The target is a bacterial mRNA interferase.

Target sequence: MTDFKQRDIYWIDLEPTKGAETRKLRPCVIIQSDLVNVQSRTVIVAPLLLQHKPWPFAVNLEPTEKNGLDKDRHINLKQLRAVDISRIGKKQGRLENRYKDPIKAALMIIFDL

Starting antibody Fv, with the heavy and light chains each numbered sequentially: VH: QVQLVQSGAEVKKPGSSVKVSCKASGYTFTSGNIEWVRQAPGQGLEWMGIIYTGDGDTDYNQRFKGRVTITADESTSTAYMELSSLRSEDTAVYYCARSPPKGISYYDLWGQGTLVTVSS VL: DIVMTQTPLSLSVTPGQPASISCRSSQSLVSDDGYGFLHWYLQKPGQSPQLLIYEISKRASGVPDRFSGSGSGTDFTLKISRVEAEDVGVYYCMQSRYRSDTFGQGTKLEIK

Predicted starting complex, target first:
Amino acid sequence: MTDFKQRDIYWIDLEPTKGAETRKLRPCVIIQSDLVNVQSRTVIVAPLLLQHKPWPFAVNLEPTEKNGLDKDRHINLKQLRAVDISRIGKKQGRLENRYKDPIKAALMIIFDL
Amino acid sequence: QVQLVQSGAEVKKPGSSVKVSCKASGYTFTSGNIEWVRQAPGQGLEWMGIIYTGDGDTDYNQRFKGRVTITADESTSTAYMELSSLRSEDTAVYYCARSPPKGISYYDLWGQGTLVTVSS
Amino acid sequence: DIVMTQTPLSLSVTPGQPASISCRSSQSLVSDDGYGFLHWYLQKPGQSPQLLIYEISKRASGVPDRFSGSGSGTDFTLKISRVEAEDVGVYYCMQSRYRSDTFGQGTKLEIK
Repeated sequence: MTDFKQRDIYWIDLEPTKGAETRKLRPCVIIQSDLVNVQSRTVIVAPLLLQHKPWPFAVNLEPTEKNGLDKDRHINLKQLRAVDISRIGKKQGRLENRYKDPIKAALMIIFDL
Repeated sequence: QVQLVQSGAEVKKPGSSVKVSCKASGYTFTSGNIEWVRQAPGQGLEWMGIIYTGDGDTDYNQRFKGRVTITADESTSTAYMELSSLRSEDTAVYYCARSPPKGISYYDLWGQGTLVTVSS
Repeated sequence: DIVMTQTPLSLSVTPGQPASISCRSSQSLVSDDGYGFLHWYLQKPGQSPQLLIYEISKRASGVPDRFSGSGSGTDFTLKISRVEAEDVGVYYCMQSRYRSDTFGQGTKLEIK
């Protein structure tokens, strides 16, 4: 139904333990290019963790009505993960285009590119 | 006054379509998403879908299998829900509701409801 | 895919007495960040539903403090400390964690 597009933000269950307890349900941003979203039951995402961080590889985000966040967060690109689309919950919003370059720079740091 | 006002009741035949309108007033239309919920006579509530008013994206309850289409017109602050291939089981009151654009989704404002009766 | 189960389905209460309604989900409705995905609505006779409690325990604007919500994980409770005649109607819990919102079956509250 809805395509999962680059920079969409969804609530995603990153550790689906059964029945219980603490679930790692967090806002996550779709990182992968739309070009690779052609046949996959998985999408590559990064979690949006609380608070801004001073790290050169942290991409700090401010809440907006467009991105749907209600608190300051940072994209944790060290925790890139391919997740099955069944883990994807409610759409939160969409990350502003201006973050494309900061994400690219952070990934180049993380992977020494 | 912050409100959602829906179009009036409709009587339809099986196989036809219905389009219900939901006009928002008293707030900026794109500062809240619009969700659609229905209630069959004497029954509970069933979620139909959402339109994210900030970018026009939609999502639907799979039980309707492509029979529901939700749209919005920002210039008139109005959302629409169209249900096609109507069956007698689609007889219900249809509600629109607003949900916050940030944080967790919950319905903080409801329309008055639109009765749609499907009978031969 | 989330099943929401309310108990009781019907409740008859003497005015001034407390009432308690339970809602259980098939999966957790609390996140690590402290978000709650469980909400309560009241539908008074002949009216649209109205929000009572959001995010488990937060009262909506204009809702009297005799209404309270609590719970964690999969078990949630709506309490009315002192039932009044205006509280008559059907109470629904709703989850908004997944892409499809789902409601409990409803609990009809009546006055004895």

None of these binders has been made or tested, and all structures and binding effects are computed predictions.

The first variant combines heavy K102L with light D33F. Heavy K102, in CDR-H3, lies against target loop residues T64, E65, G68, L69 and D70. Light D33, in CDR-L1, forms salt bridges with target R26 and R73 and touches L50. Once both mutations are introduced, the antibody becomes a far weaker predicted binder, with no reliable placement on the target. Each trades a charge for a hydrophobic group on a polar surface, so either could be responsible. The starting design remains the current lead.

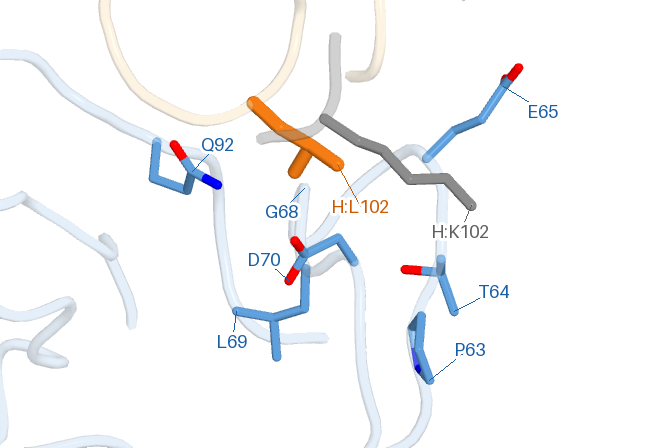
Heavy K102L, with the old side chain in gray, the new one in orange, and target residues including T64, E65 and D70 in blue. Only one of the repeated predictions is pictured each time, with dashes for its possible hydrogen bonds; the text follows the consensus of the predictions, so the two can differ.

Light R99Y changes a CDR-L3 arginine that rests on target F4, I88 and G89. This variant is predicted to bind much less tightly than the current lead, and its bound structure is uncertain. Although tyrosine might seem suited to hydrophobic neighbours, the site may need arginine's flexibility or positive charge.

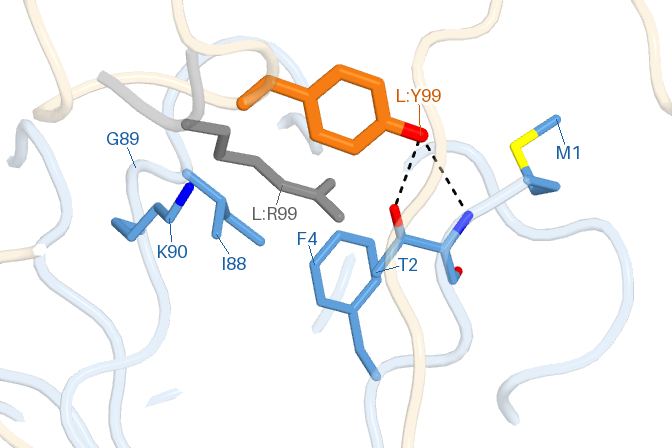
Light R99Y beside target F4, I88 and G89.

Heavy Y52E/D57S alters CDR-H2 around target K91, which lies against heavy Y52 and pairs with heavy D57. In the predictions, this combination hurts binding badly. No dependable complex emerges. Losing the ring, the salt bridge or both probably leaves the target lysine poorly supported.

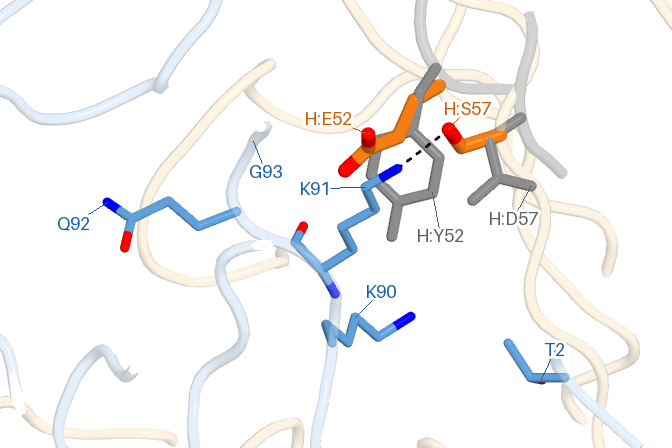
Heavy Y52E/D57S near target K90, K91 and Q92.

Light R99K returns to the arginine on target F4, I88 and G89. With lysine in place, predicted binding becomes neither tighter nor weaker, and the mutation is not kept. The lysine only grazes target G89 and K90. Since that costs little, a flexible, positive side chain may matter more here than the exact packing.

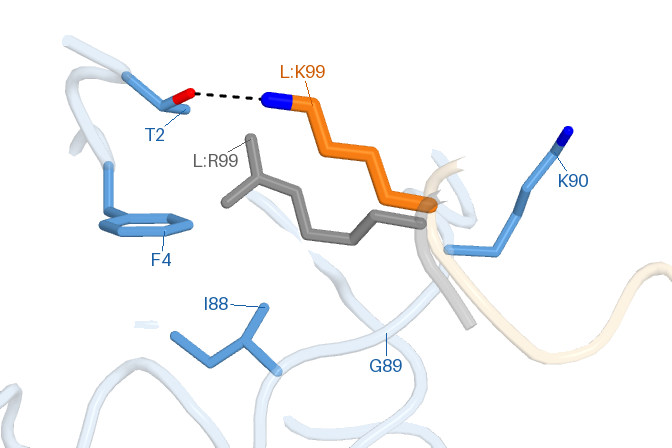
Light R99K with target F4, I88, G89 and K90.

Light D33I puts a branched hydrocarbon in place of the aspartate paired with target R26 and R73. The variant is expected to bind far less tightly than the current lead. Its contacts cannot be assigned with confidence, but isoleucine cannot form salt bridges, which likely explains the loss.

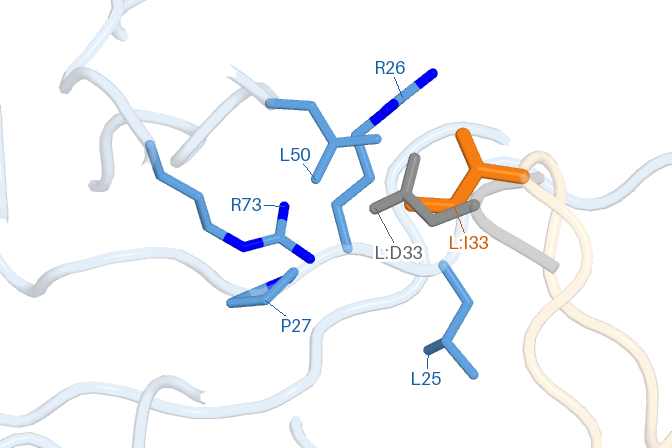
Light D33I, overlaid on the current lead's pose, near target R26, L50 and R73.

Light F37W enlarges a CDR-L1 ring that sits against target W11 and L25. The mutation sharply reduces computed binding and leaves the antibody's placement unresolved. The space that accommodates phenylalanine may be too small, or the wrong shape, for tryptophan.

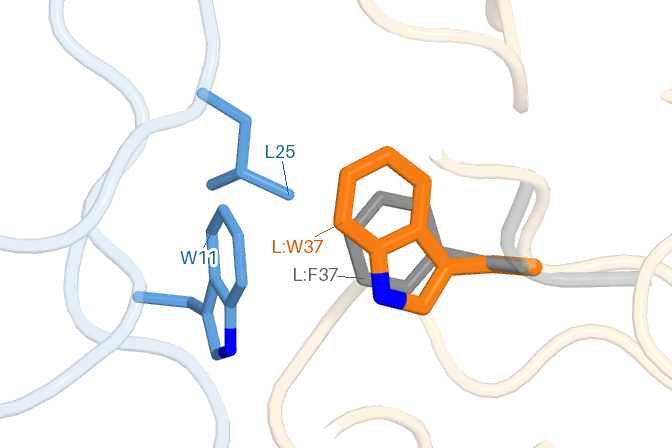
Light F37W beside target W11 and L25.

Light D101E lengthens the CDR-L3 acid that forms a salt bridge with target K90. Once it is introduced, the antibody becomes a much weaker predicted binder, without a well-defined complex. Because the charge is unchanged, geometry is the likely cause: an extra methylene may push the carboxylate out of position or crowd its neighbours.

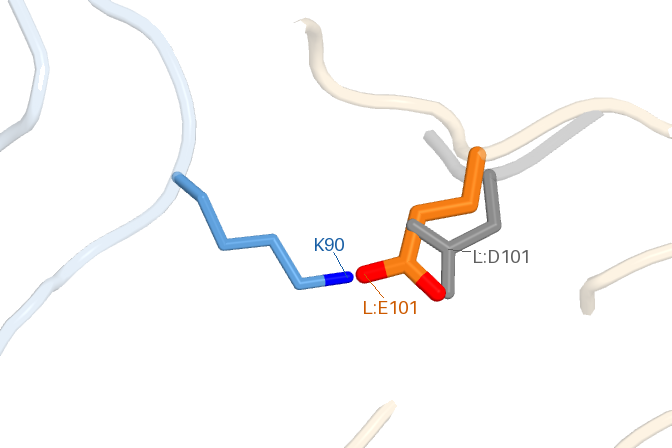
Light D101E, overlaid on the current lead's pose, with target K90.

Light Q27L replaces a CDR-L1 glutamine that has no persistent contact with the target. This variant is predicted to bind less tightly than the current lead. Leucine makes no lasting contact either, so the contacts do not explain the result.

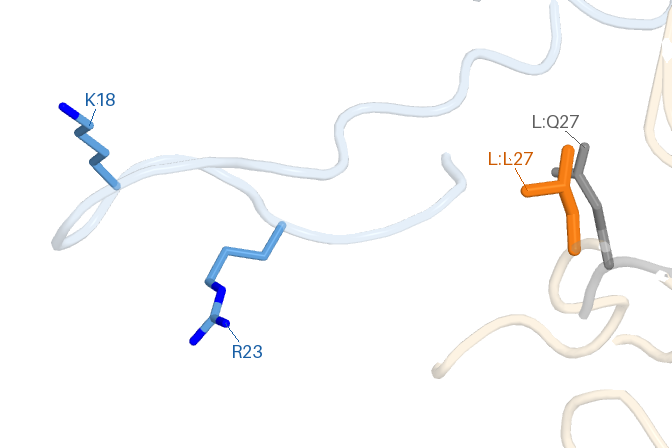
Light Q27L with target K18 and R23.

Light D33F now appears alone, replacing the aspartate that pairs with target R26 and R73 and touches L50. Modelled binding suffers greatly, and no trustworthy arrangement results. As with isoleucine, a hydrophobic group apparently cannot substitute for an acid beside these arginines. This mutation could account for the first variant's loss by itself, leaving the effect of heavy K102L unknown.

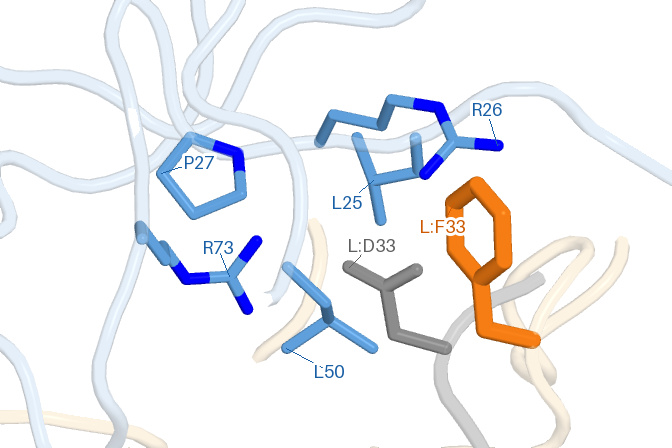
Light D33F, overlaid on the current lead's pose, near target R26, L50 and R73.

Heavy P101L changes a CDR-H3 proline resting against target E65. With leucine introduced, predicted binding stays about the same, and the current lead keeps its proline. Leucine also rests on target E65, suggesting that this contact does not depend on proline's rigid ring.

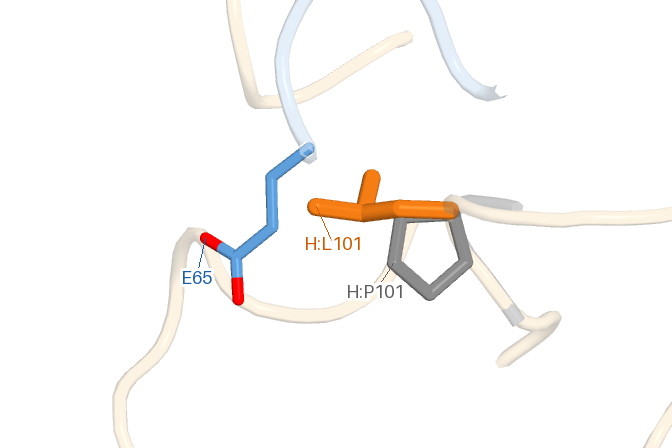
Heavy P101L beside target E65.

Heavy K102Y replaces the lysine lying along target T64, E65, G68, L69 and D70. The variant is computed to bind much less tightly than the current lead, and its position on the target is unclear. A slender, positive side chain probably suits this acidic loop better than a broad, neutral ring.

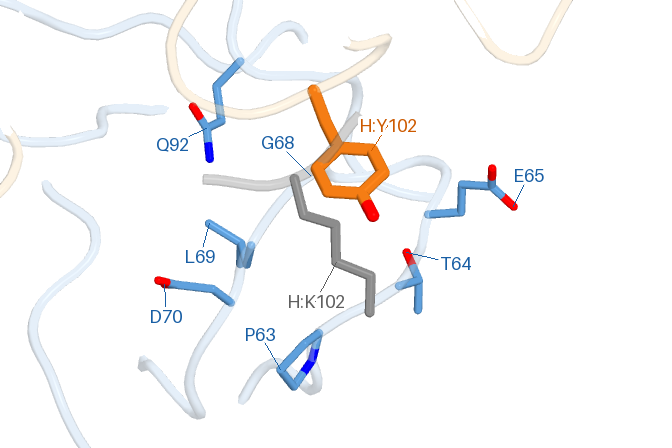
Heavy K102Y with target T64, E65, G68, L69 and D70.

Light Q27K/R99Q changes both the glutamine with no stable target contact and the arginine on target F4, I88 and G89. Together the mutations severely weaken predicted binding and yield no reliable structure. Losing the charge at light 99 would fit the tyrosine and lysine results, but light 27 is also sensitive to mutation, so neither change can be singled out.

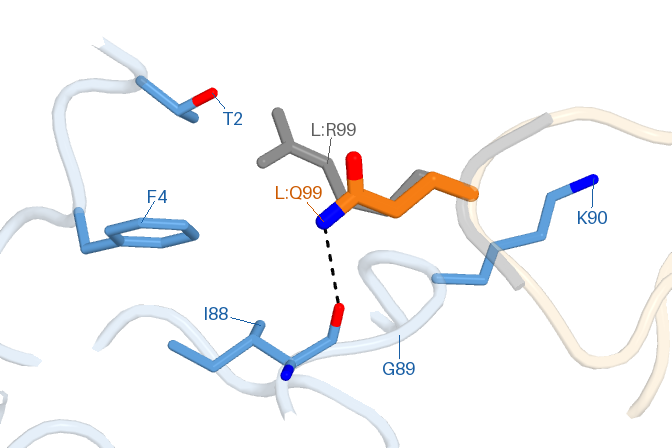
Light R99Q near target F4, I88 and G89.

Heavy Y52F removes only the hydroxyl from the ring against target K91. Once it is introduced, the antibody becomes a far tighter predicted binder, and this variant is now the current lead. Phenylalanine touches target Q92 as well as K91, while heavy D55 loses its salt bridge to that lysine. The ring may settle more closely without its hydroxyl, and a need for ring packing would also fit the heavy Y52E/D57S result.

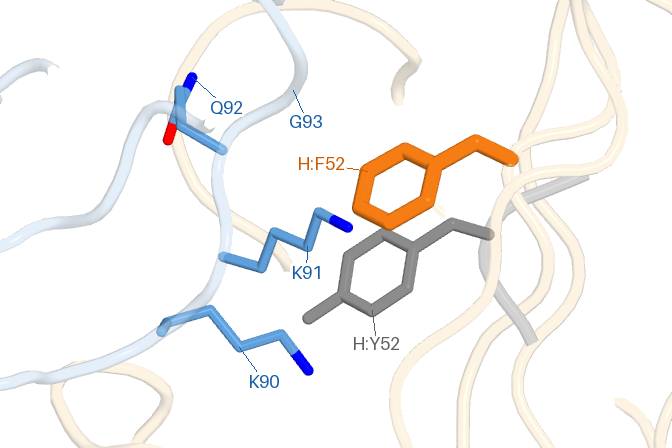
Heavy Y52F beside target K90, K91, Q92 and G93.

Light R97K, made on this new lead, changes a CDR-L3 arginine that pairs with target D13, touches L25 and shares a backbone hydrogen bond with K90. The variant is predicted to bind about as tightly as the current lead and is not carried forward. Lysine loses the salt bridge but retains the other contacts, while light S31 gains packing against target L25, and light D101 against target K90. Either these gains compensate or the salt bridge contributes little.

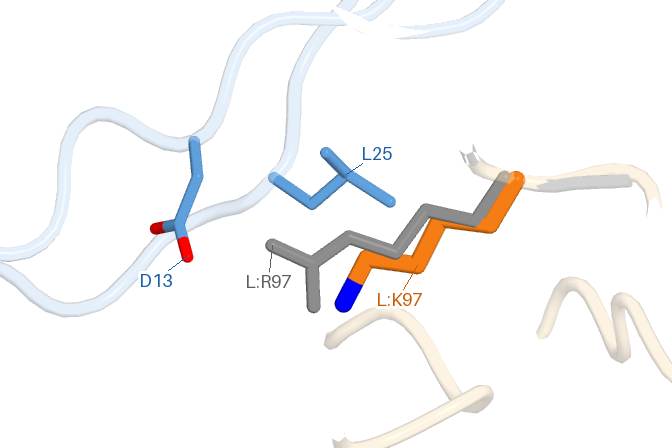
Light R97K with target D13 and L25.

Light D33E lengthens an aspartate that, in the current lead, pairs only with target R73. The mutation helps computed binding and joins heavy Y52F in the current lead. Glutamate forms salt bridges with target R26 and R73 and lies against R26 and L50, while light R99 picks up contact with target Y10. Unlike isoleucine or phenylalanine, glutamate preserves the charge, and its extra reach probably helps it engage the arginines. The same substitution is costly at light 101, so whether a change is conservative depends on its site.

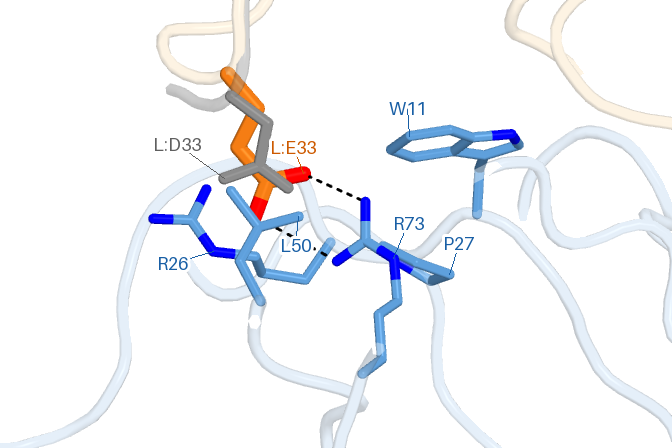
Light D33E near target R26, L50 and R73.

Heavy G54V/D55S changes a CDR-H2 glycine with no consistent target contact and an aspartate that only brushes target K66. With both introduced, the antibody becomes a tighter predicted binder, and the pair is kept. Valine lies against target E65 and K66, while serine still just skims K66. Farther away, light Q27 gains a hydrogen bond to target R23, and light S28 touches that arginine and hydrogen-bonds to the backbone of target E21. Salt bridges disappear between heavy D57 and target K91 and between light D32 and target K24. Valine's added surface is a plausible contributor, but the mutations are not tested separately, and the distant changes suggest a broader shift in fit.

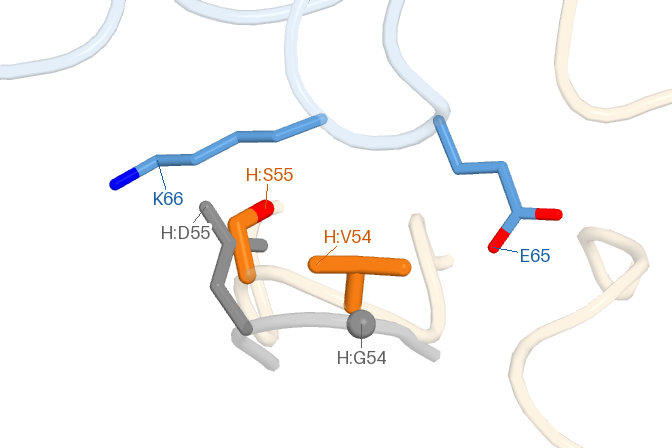
Heavy G54V/D55S beside target E65 and K66.

The best design of the series carries heavy Y52F/G54V/D55S and light D33E, and is predicted to bind far more tightly than the starting antibody.

Final sequence: VH: QVQLVQSGAEVKKPGSSVKVSCKASGYTFTSGNIEWVRQAPGQGLEWMGIIFTVSGDTDYNQRFKGRVTITADESTSTAYMELSSLRSEDTAVYYCARSPPKGISYYDLWGQGTLVTVSS VL: DIVMTQTPLSLSVTPGQPASISCRSSQSLVSDEGYGFLHWYLQKPGQSPQLLIYEISKRASGVPDRFSGSGSGTDFTLKISRVEAEDVGVYYCMQSRYRSDTFGQGTKLEIK

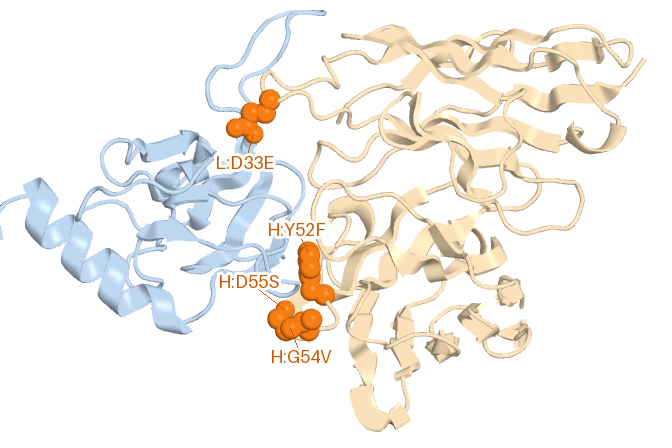
The whole final complex, with the target in pale blue, the binder in pale orange and the side chains that differ from the start as orange spheres.

Against this target, the predictions favor complementary charges on side chains of suitable length. Light 33 needs an acid, preferably glutamate, facing target R26 and R73. Light 101 prefers the shorter aspartate at target K90, which also pairs with heavy E35. Lysine suits heavy 102 along the target's acidic loop, and either arginine or lysine serves at light 99.

They also favor phenylalanine at heavy 52, against target K91, Q92 and G93, and at light 37, against target W11 and L25. Heavy I104 and light Y35 cover target W11 too, although neither is varied here. Valine and serine are favored as a pair at heavy 54 and 55, while heavy 101 tolerates leucine and light 97 tolerates lysine.

The changes to avoid, on these predictions, are hydrophobic residues at light 33, tyrosine at heavy 102 or light 99, tryptophan at light 37, glutamate at light 101 and leucine at light 27, along with the combinations heavy Y52E/D57S and light Q27K/R99Q.